# Nanobody designs against a PadR family regulator

The target is a PadR family transcriptional regulator from Bacillota: MDAQLKKGVLEMCILHQCAAKDMYGYEIMKQIKTAFPDVYDGSIYAVLRRLHADGHTETYYGETSSGPKRKYYRITPEGKLYLTRITAEWHAIMLAVQGLGIR

The starting nanobody, numbered sequentially along its chain: QVQLVESGGGSVQAGGSLRLSCAASGKTSNLYAMGWFRQAPGKEREGVAALRIDRGTTYYADSVKGRFTVSLDNAKNTVYLQMNSLKPEDTALYYCAAFDEPPDNLLDKRYYEYWGQGTQVTVSA

Computed backbone of the complex, before any changes:
Amino acid sequence: MDAQLKKGVLEMCILHQCAAKDMYGYEIMKQIKTAFPDVYDGSIYAVLRRLHADGHTETYYGETSSGPKRKYYRITPEGKLYLTRITAEWHAIMLAVQGLGIR
Amino acid sequence: QVQLVESGGGSVQAGGSLRLSCAASGKTSNLYAMGWFRQAPGKEREGVAALRIDRGTTYYADSVKGRFTVSLDNAKNTVYLQMNSLKPEDTALYYCAAFDEPPDNLLDKRYYEYWGQGTQVTVSA
Repeated sequence: MDAQLKKGVLEMCILHQCAAKDMYGYEIMKQIKTAFPDVYDGSIYAVLRRLHADGHTETYYGETSSGPKRKYYRITPEGKLYLTRITAEWHAIMLAVQGLGIR
Repeated sequence: QVQLVESGGGSVQAGGSLRLSCAASGKTSNLYAMGWFRQAPGKEREGVAALRIDRGTTYYADSVKGRFTVSLDNAKNTVYLQMNSLKPEDTALYYCAAFDEPPDNLLDKRYYEYWGQGTQVTVSA
């Protein structure tokens, strides 16, 4: 799969997971690796950083009694709009491909 | 949220030593890892040495094992790279990097969110 296609699919999947609840970065990484076992963890974190830089997520540190605090990702209103758009684009691609006879 | 400032670069003859320093400021209590990367002209940035702050575990590129030592001074929020037995192929721009989530591979640059500006190390024959 082309690297640019894989990147867009990962953005959609990560935002989808964040839309369900605020997520600790390790939780996101584990869920994505279950669906895409060949994707390197570093690549998943790079996509997380880009989504944050683009304003589609925000981050905060949770409370802990010891050790470094956990970093949580929360989808923003802009992120929800983006997720809706890229999900619709993904479905349009699927329909177009199916319409050409690829199933 | 985290700023990194490198120092200690310079020129040295082969077989010599240098010690690089990286002072971290900002929300340093959230950091899980700090490390050193280098980039020679025309090459990709590569991992050199790193440590996991919460456990003190260190990892080294094969090319520097036994010659370089990474260490942390928690009181000063400063990570060091002691470089001994330097070779001309160690010539590069050295970057400090940090990450606030648990990395699986400490030498994979894609984990690291915060980067310094780099300090030049030149090793002459």

All structures and binding effects here are inferred by computation, not observed in experiments.

## Y32S, F99L and Y111G

Q: Do Y32S, F99L and Y111G strengthen predicted binding over the parent, meaning the best design so far?

A: No, predicted binding gets weaker, so the starting design stays. The swaps remove aromatic rings from the binder's CDR1 (position 32) and CDR3 (99 and 111). Neither design is placed reliably on the target, so contacts cannot explain the loss.

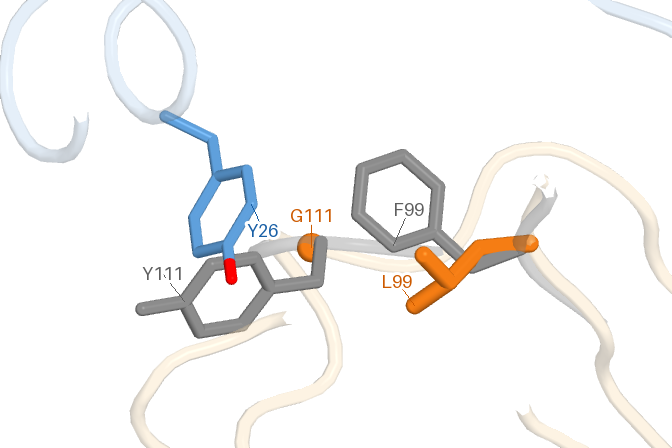
Y111G and F99L near target Y26, the old binder overlaid on the new pose, with old side chains gray, new ones orange and target residues blue. Throughout, dashed lines are the polar contacts of just the one model drawn; the text follows the consensus of the predictions, so the two can differ.

## Y32L

Q: Is the Y32L variant a stronger or weaker predicted binder than the parent?

A: Neither, it is about on par and is dropped. Leucine keeps this CDR1 position hydrophobic without the ring or hydroxyl, and the binding pose remains uncertain.

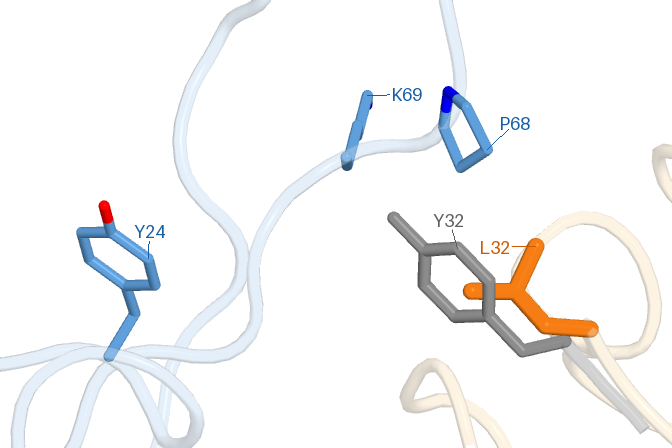
Y32L with target Y24, P68 and K69.

## P102E

Q: Would P102E be expected to strengthen the binder's grip?

A: Yes, predicted binding strengthens, and this design becomes the parent. The model now settles on a pose, though the new CDR3 glutamate only grazes target Y45. With so little direct contact, the benefit may come from removing proline's backbone constraint and letting neighboring residues reach the target.

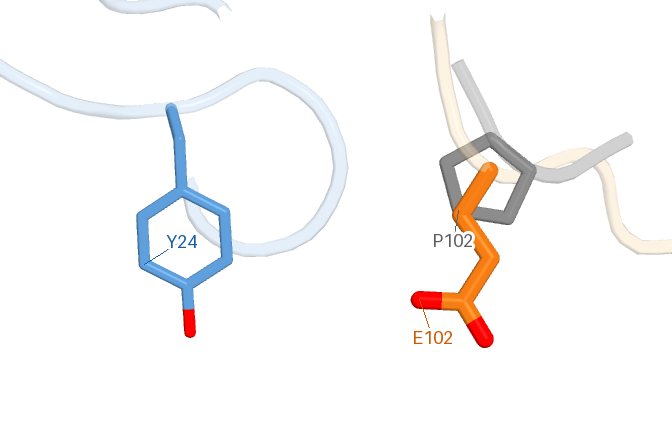
P102E with target Y24.

## Y32A, D100N and E101I

Q: Is the variant with Y32A, D100N and E101I predicted to bind more strongly?

A: No, it appears to bind far more weakly and is discarded. In the parent, Y32 rests on target P68 and hydrogen-bonds to its backbone. In CDR3, D100 hydrogen-bonds to target Y61 and forms a salt bridge with K71, while E101 lies against target Y45, K71 and Y73, hydrogen-bonding to Y73.

The variant has no dependable pose. Removing both acids beside a lysine is a plausible cause, but the swaps are not tested separately.

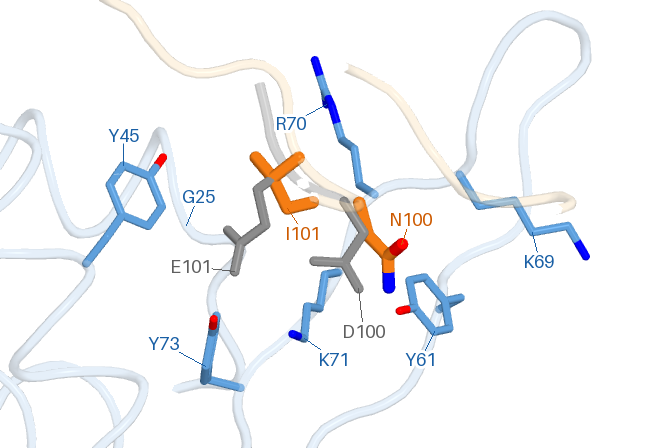
E101I and D100N, overlaid on the parent's pose, with target Y45, Y61, K71 and Y73.

## R110K

Q: Does R110K rate as positive, negative or null for predicted affinity?

A: Negative, most likely, so the parent stands. CDR3's R110 lies against target Y40 and G42, hydrogen-bonds to S43, and uses its backbone to bond with R49. Lysine keeps the charge but lacks arginine's flat guanidinium group, and the pose becomes uncertain. Which difference matters is unclear.

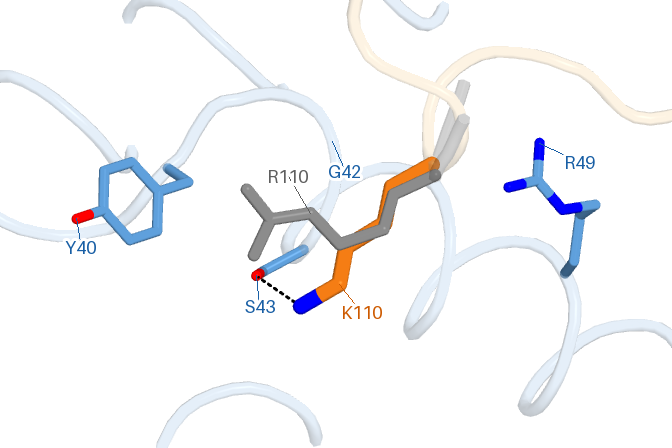
R110K with target Y40, G42, S43 and R49.

## N30V

Q: Suppose someone swaps in N30V. Is that a predicted upgrade?

A: No, more of a wash, and it is not kept. Asparagine and valine at this CDR1 position both lean on target Y61, suggesting that the contact needs no polar group.

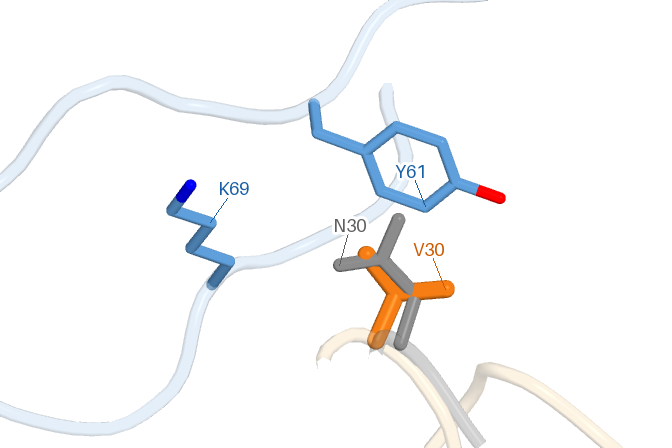
N30V with target Y61 and K69.

## L31M, E102D and R110S

Q: Do L31M, E102D and R110S strengthen modelled binding?

A: No, it stays about the same, and the parent remains. Binder position 31 still brushes target P68, and 102 still brushes Y45. S110 gives up target Y40 and S43 but retains the G42 contact and the backbone bond to R49. Arginine therefore seems dispensable in this combination, which leaves the lysine result unexplained.

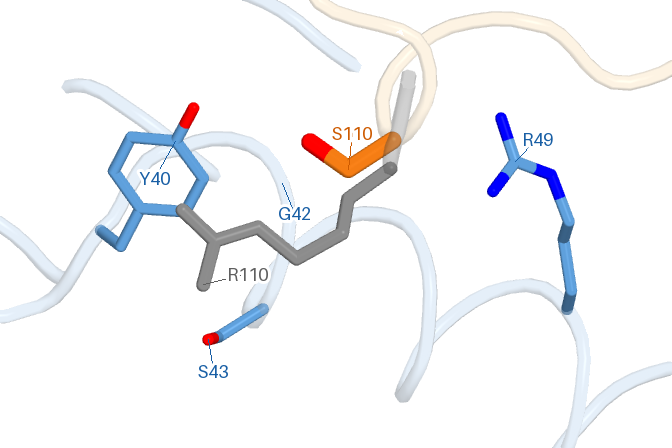
R110S with target Y40, G42, S43 and R49.

## Y111F

Q: Is the Y111F variant a stronger or weaker predicted binder?

A: Neither, it is level with the parent and is set aside. Removing the hydroxyl costs a hydrogen bond to target D41, but the ring still sits against D41, G42 and Y45, and the backbone still bonds to R49. The hydroxyl apparently adds little.

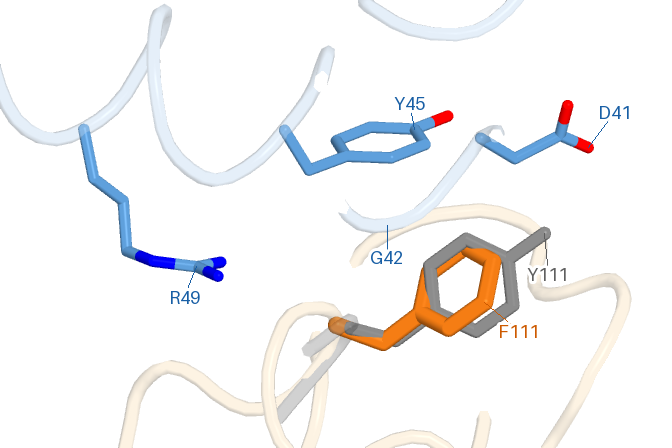
Y111F with target D41, G42, Y45 and R49.

## F99P, E101D and Y111V

Q: Would F99P, E101D and Y111V tighten the predicted grip?

A: No, they weaken it greatly, and none is retained. In the parent, all three CDR3 positions touch target Y45, whereas the variant cannot be placed with confidence. Proline may distort the loop, aspartate may fall short of target Y73, and valine offers less surface than tyrosine. This design cannot separate those effects.

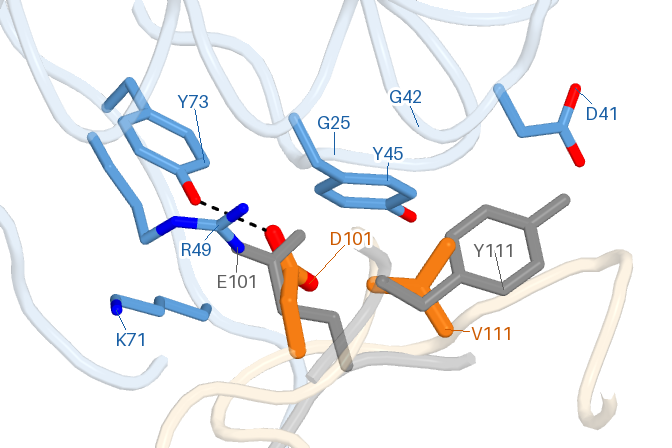
E101D and Y111V with target D41, Y45, K71 and Y73.

## N30V, P103G and Y111V

Q: Is the variant with N30V, P103G and Y111V predicted to bind more strongly?

A: Yes, it appears to bind far more strongly, and all three swaps pass into the new parent. V30 keeps the contact with target Y61. V111 loses the tyrosine's side-chain contacts but keeps the backbone bond to R49. P103 has no consistent target contact, while G103 lightly touches target Y26 and Y45.

Nearby, binder E102 and D104 now settle against Y26, with D104 also hydrogen-bonding to it. Glycine's flexibility may allow this fit, though no swap is isolated here.

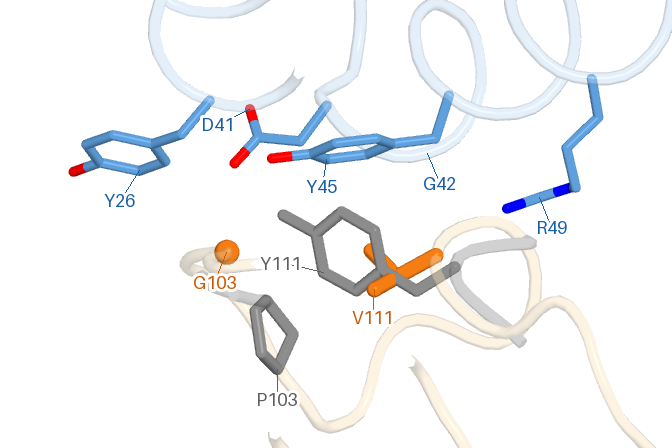
Y111V and P103G with target Y26, D41, G42, Y45 and R49.

## Y32F

Q: Is Y32F positive, negative or null for computed affinity?

A: Null, most likely, so tyrosine stays. Either ring rests against target P68, a common pairing of an aromatic with proline that does not require a hydroxyl.

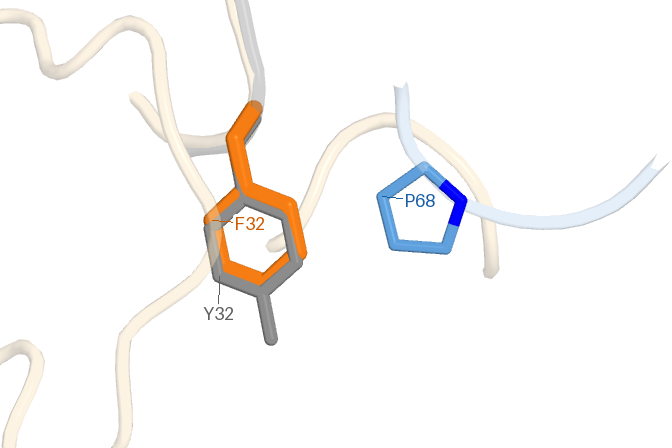
Y32F with target P68.

## N105M

Q: Suppose N105M goes in. Is that an upgrade for predicted binding?

A: No, a large downgrade, and it is rejected. CDR3's N105 hydrogen-bonds to target D41, whereas methionine merely presses against it. Binder D104 also loses its packing against target Y26. The carboxylate of D41 probably favors a hydrogen-bond donor, whose loss may unsettle the neighboring loop.

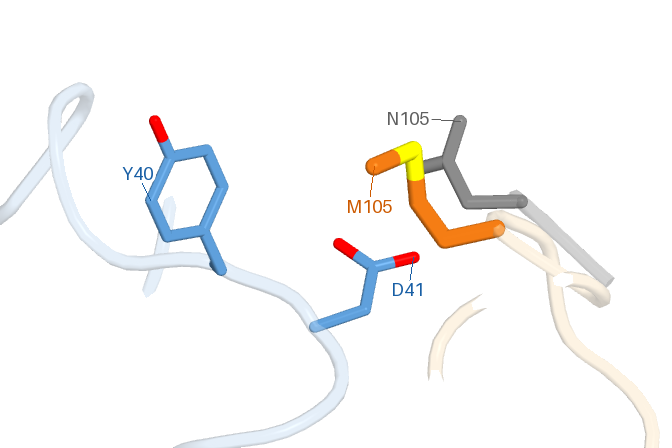
N105M with target Y40 and D41.

## D54N, E101K and D104L

Q: Do D54N, E101K and D104L strengthen predicted binding?

A: No, it gets much weaker, and the parent is unchanged. In the parent, CDR2's D54 touches target P68, and E101 sits among target Y45, K71 and Y73. D104 hydrogen-bonds to target Y26 and pairs with K30, despite lying near the like-charged D41.

The variant has no reliable pose. A lysine beside K71 could be repelled, and leucine cannot make D104's polar bonds, but the blame cannot be divided.

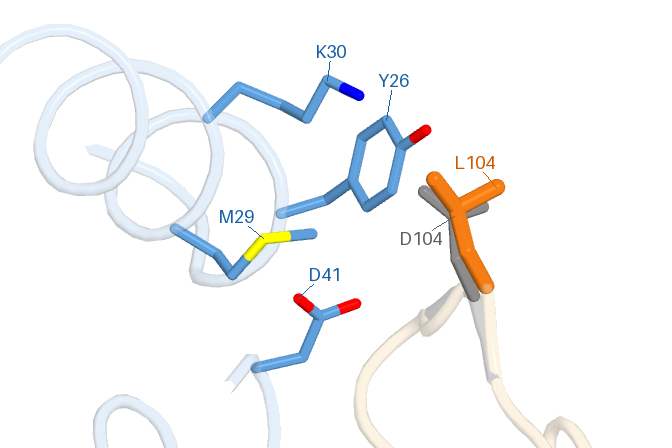
D104L, overlaid on the parent's pose, with target Y26, M29, K30 and D41.

## F99L, D108K and R110W

Q: Is the variant with F99L, D108K and R110W a stronger or weaker predicted binder?

A: Much weaker, so it goes no further. L99 leaves target Y45 and only skims R49, and K108 loses the aspartate's faint contacts with target Y40 and G42. W110 adds contacts with target D41 and Y45, yet binder E101 and E102 lose their hold on Y45, and E102 also leaves Y26. The bulky ring may displace the loop, though the other swaps could contribute.

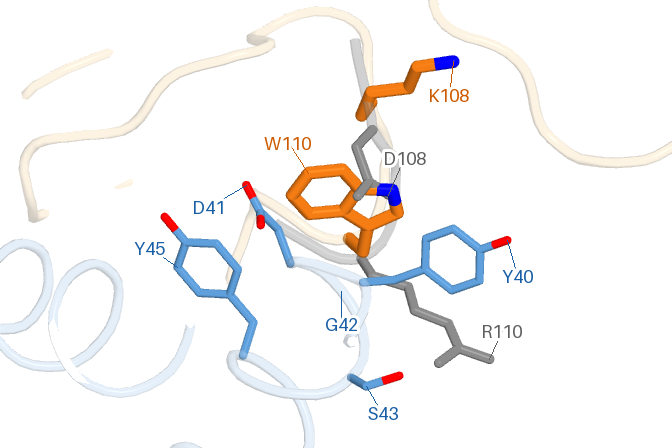
R110W and D108K with target Y40, D41, G42 and Y45.

## Y112D

Q: Would Y112D strengthen the modelled grip?

A: No, it weakens it sharply and is not adopted. Both residues make only glancing contact with target R49, and the aspartate forms no salt bridge there. The contacts do not explain the loss; perhaps the tyrosine supports the shape of CDR3.

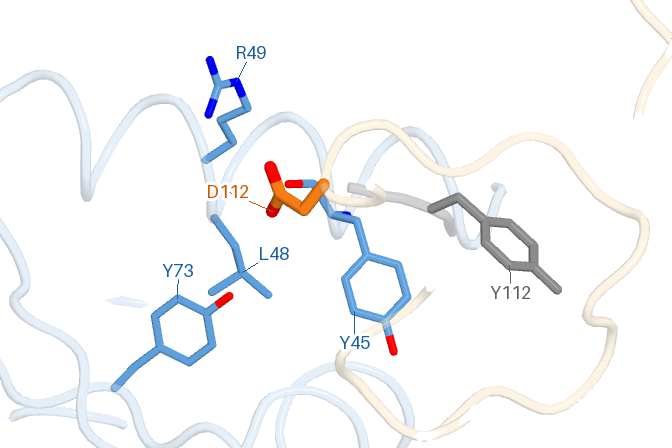
Y112D, with the old binder overlaid on the new pose, near target Y45, L48, R49 and Y73.

## E101W

Q: Is the E101W variant predicted to bind more strongly?

A: No, it appears far weaker, and glutamate stays. The pose that holds E101 against target Y45, K71 and Y73 is no longer credibly predicted. This lone swap suggests that the site wants glutamate's size, charge and hydrogen bond to Y73, consistent with the losses in designs carrying isoleucine, aspartate or lysine here.

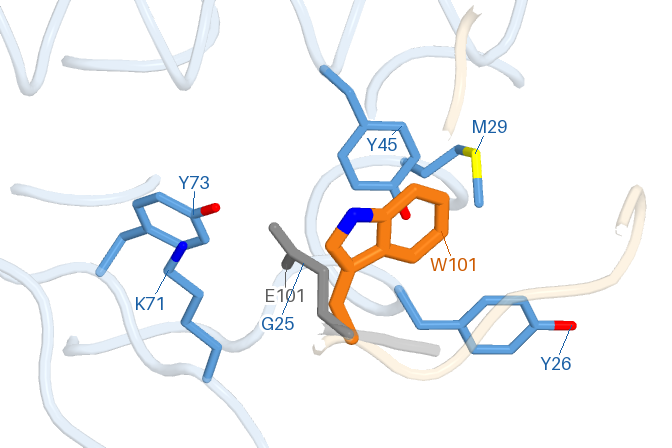
E101W with target Y26, Y45, K71 and Y73.

## V30N, F99I and V111Y

Q: Do V30N, F99I and V111Y rate as positive, negative or null for predicted affinity?

A: Null, most likely, so the parent is kept. N30 still touches target Y61. I99 trades target Y45 for a slight touch on R49, while Y111 picks up Y45, and binder D108 gains a hydrogen bond to the backbone of target G42. Reverting positions 30 and 111 with no net cost hints that P103G drives the earlier gain, though F99I clouds the comparison.

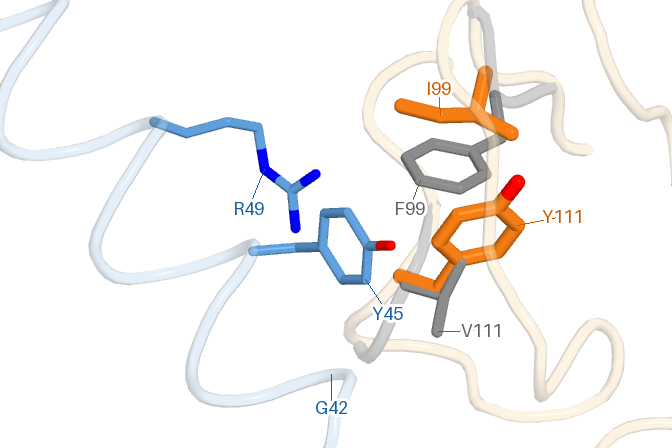
V111Y and F99I with target G42, Y45 and R49.

## What the target wants

The best design carries N30V, P102E, P103G and Y111V and is predicted to bind far better than the start, with a moderately confident interface: QVQLVESGGGSVQAGGSLRLSCAASGKTSVLYAMGWFRQAPGKEREGVAALRIDRGTTYYADSVKGRFTVSLDNAKNTVYLQMNSLKPEDTALYYCAAFDEEGDNLLDKRVYEYWGQGTQVTVSA

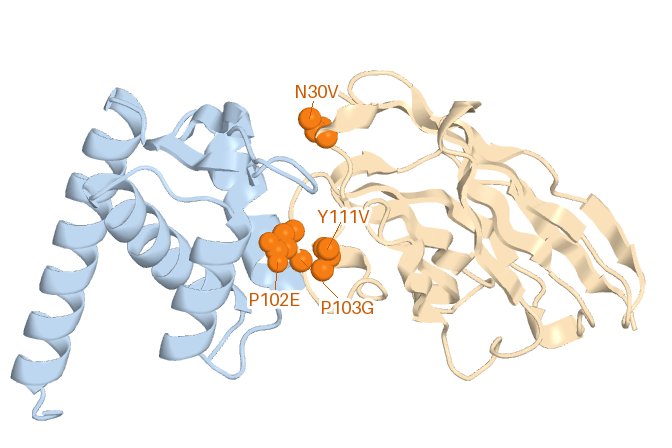
The final complex, with the target pale blue, the binder pale orange and side chains that differ from the start as orange spheres.

The predictions favor an acidic, flexible CDR3 facing the target's tyrosines and lysines. Binder D100 and E113 form salt bridges with target K71, E101 bonds to Y73, and D104 engages Y26 and K30. The best-supported side-chain choices are glutamate at 101, a hydrogen-bond donor such as asparagine at 105 facing target D41, and tyrosine at 112.

Other positions look more tolerant. Binder 30 accepts asparagine or valine against target Y61, and 32 accepts either tyrosine or phenylalanine against P68. Positions 110 and 111 bond to target R49 through their backbones, and 111 accommodates a ring or valine.

The models argue against proline at 102 and probably 103, lysine at 110, methionine at 105, aspartate at 112, and stripping the acids from CDR3. Added bulk also warrants caution, since designs with tryptophan at 101 or 110 are predicted to bind far worse.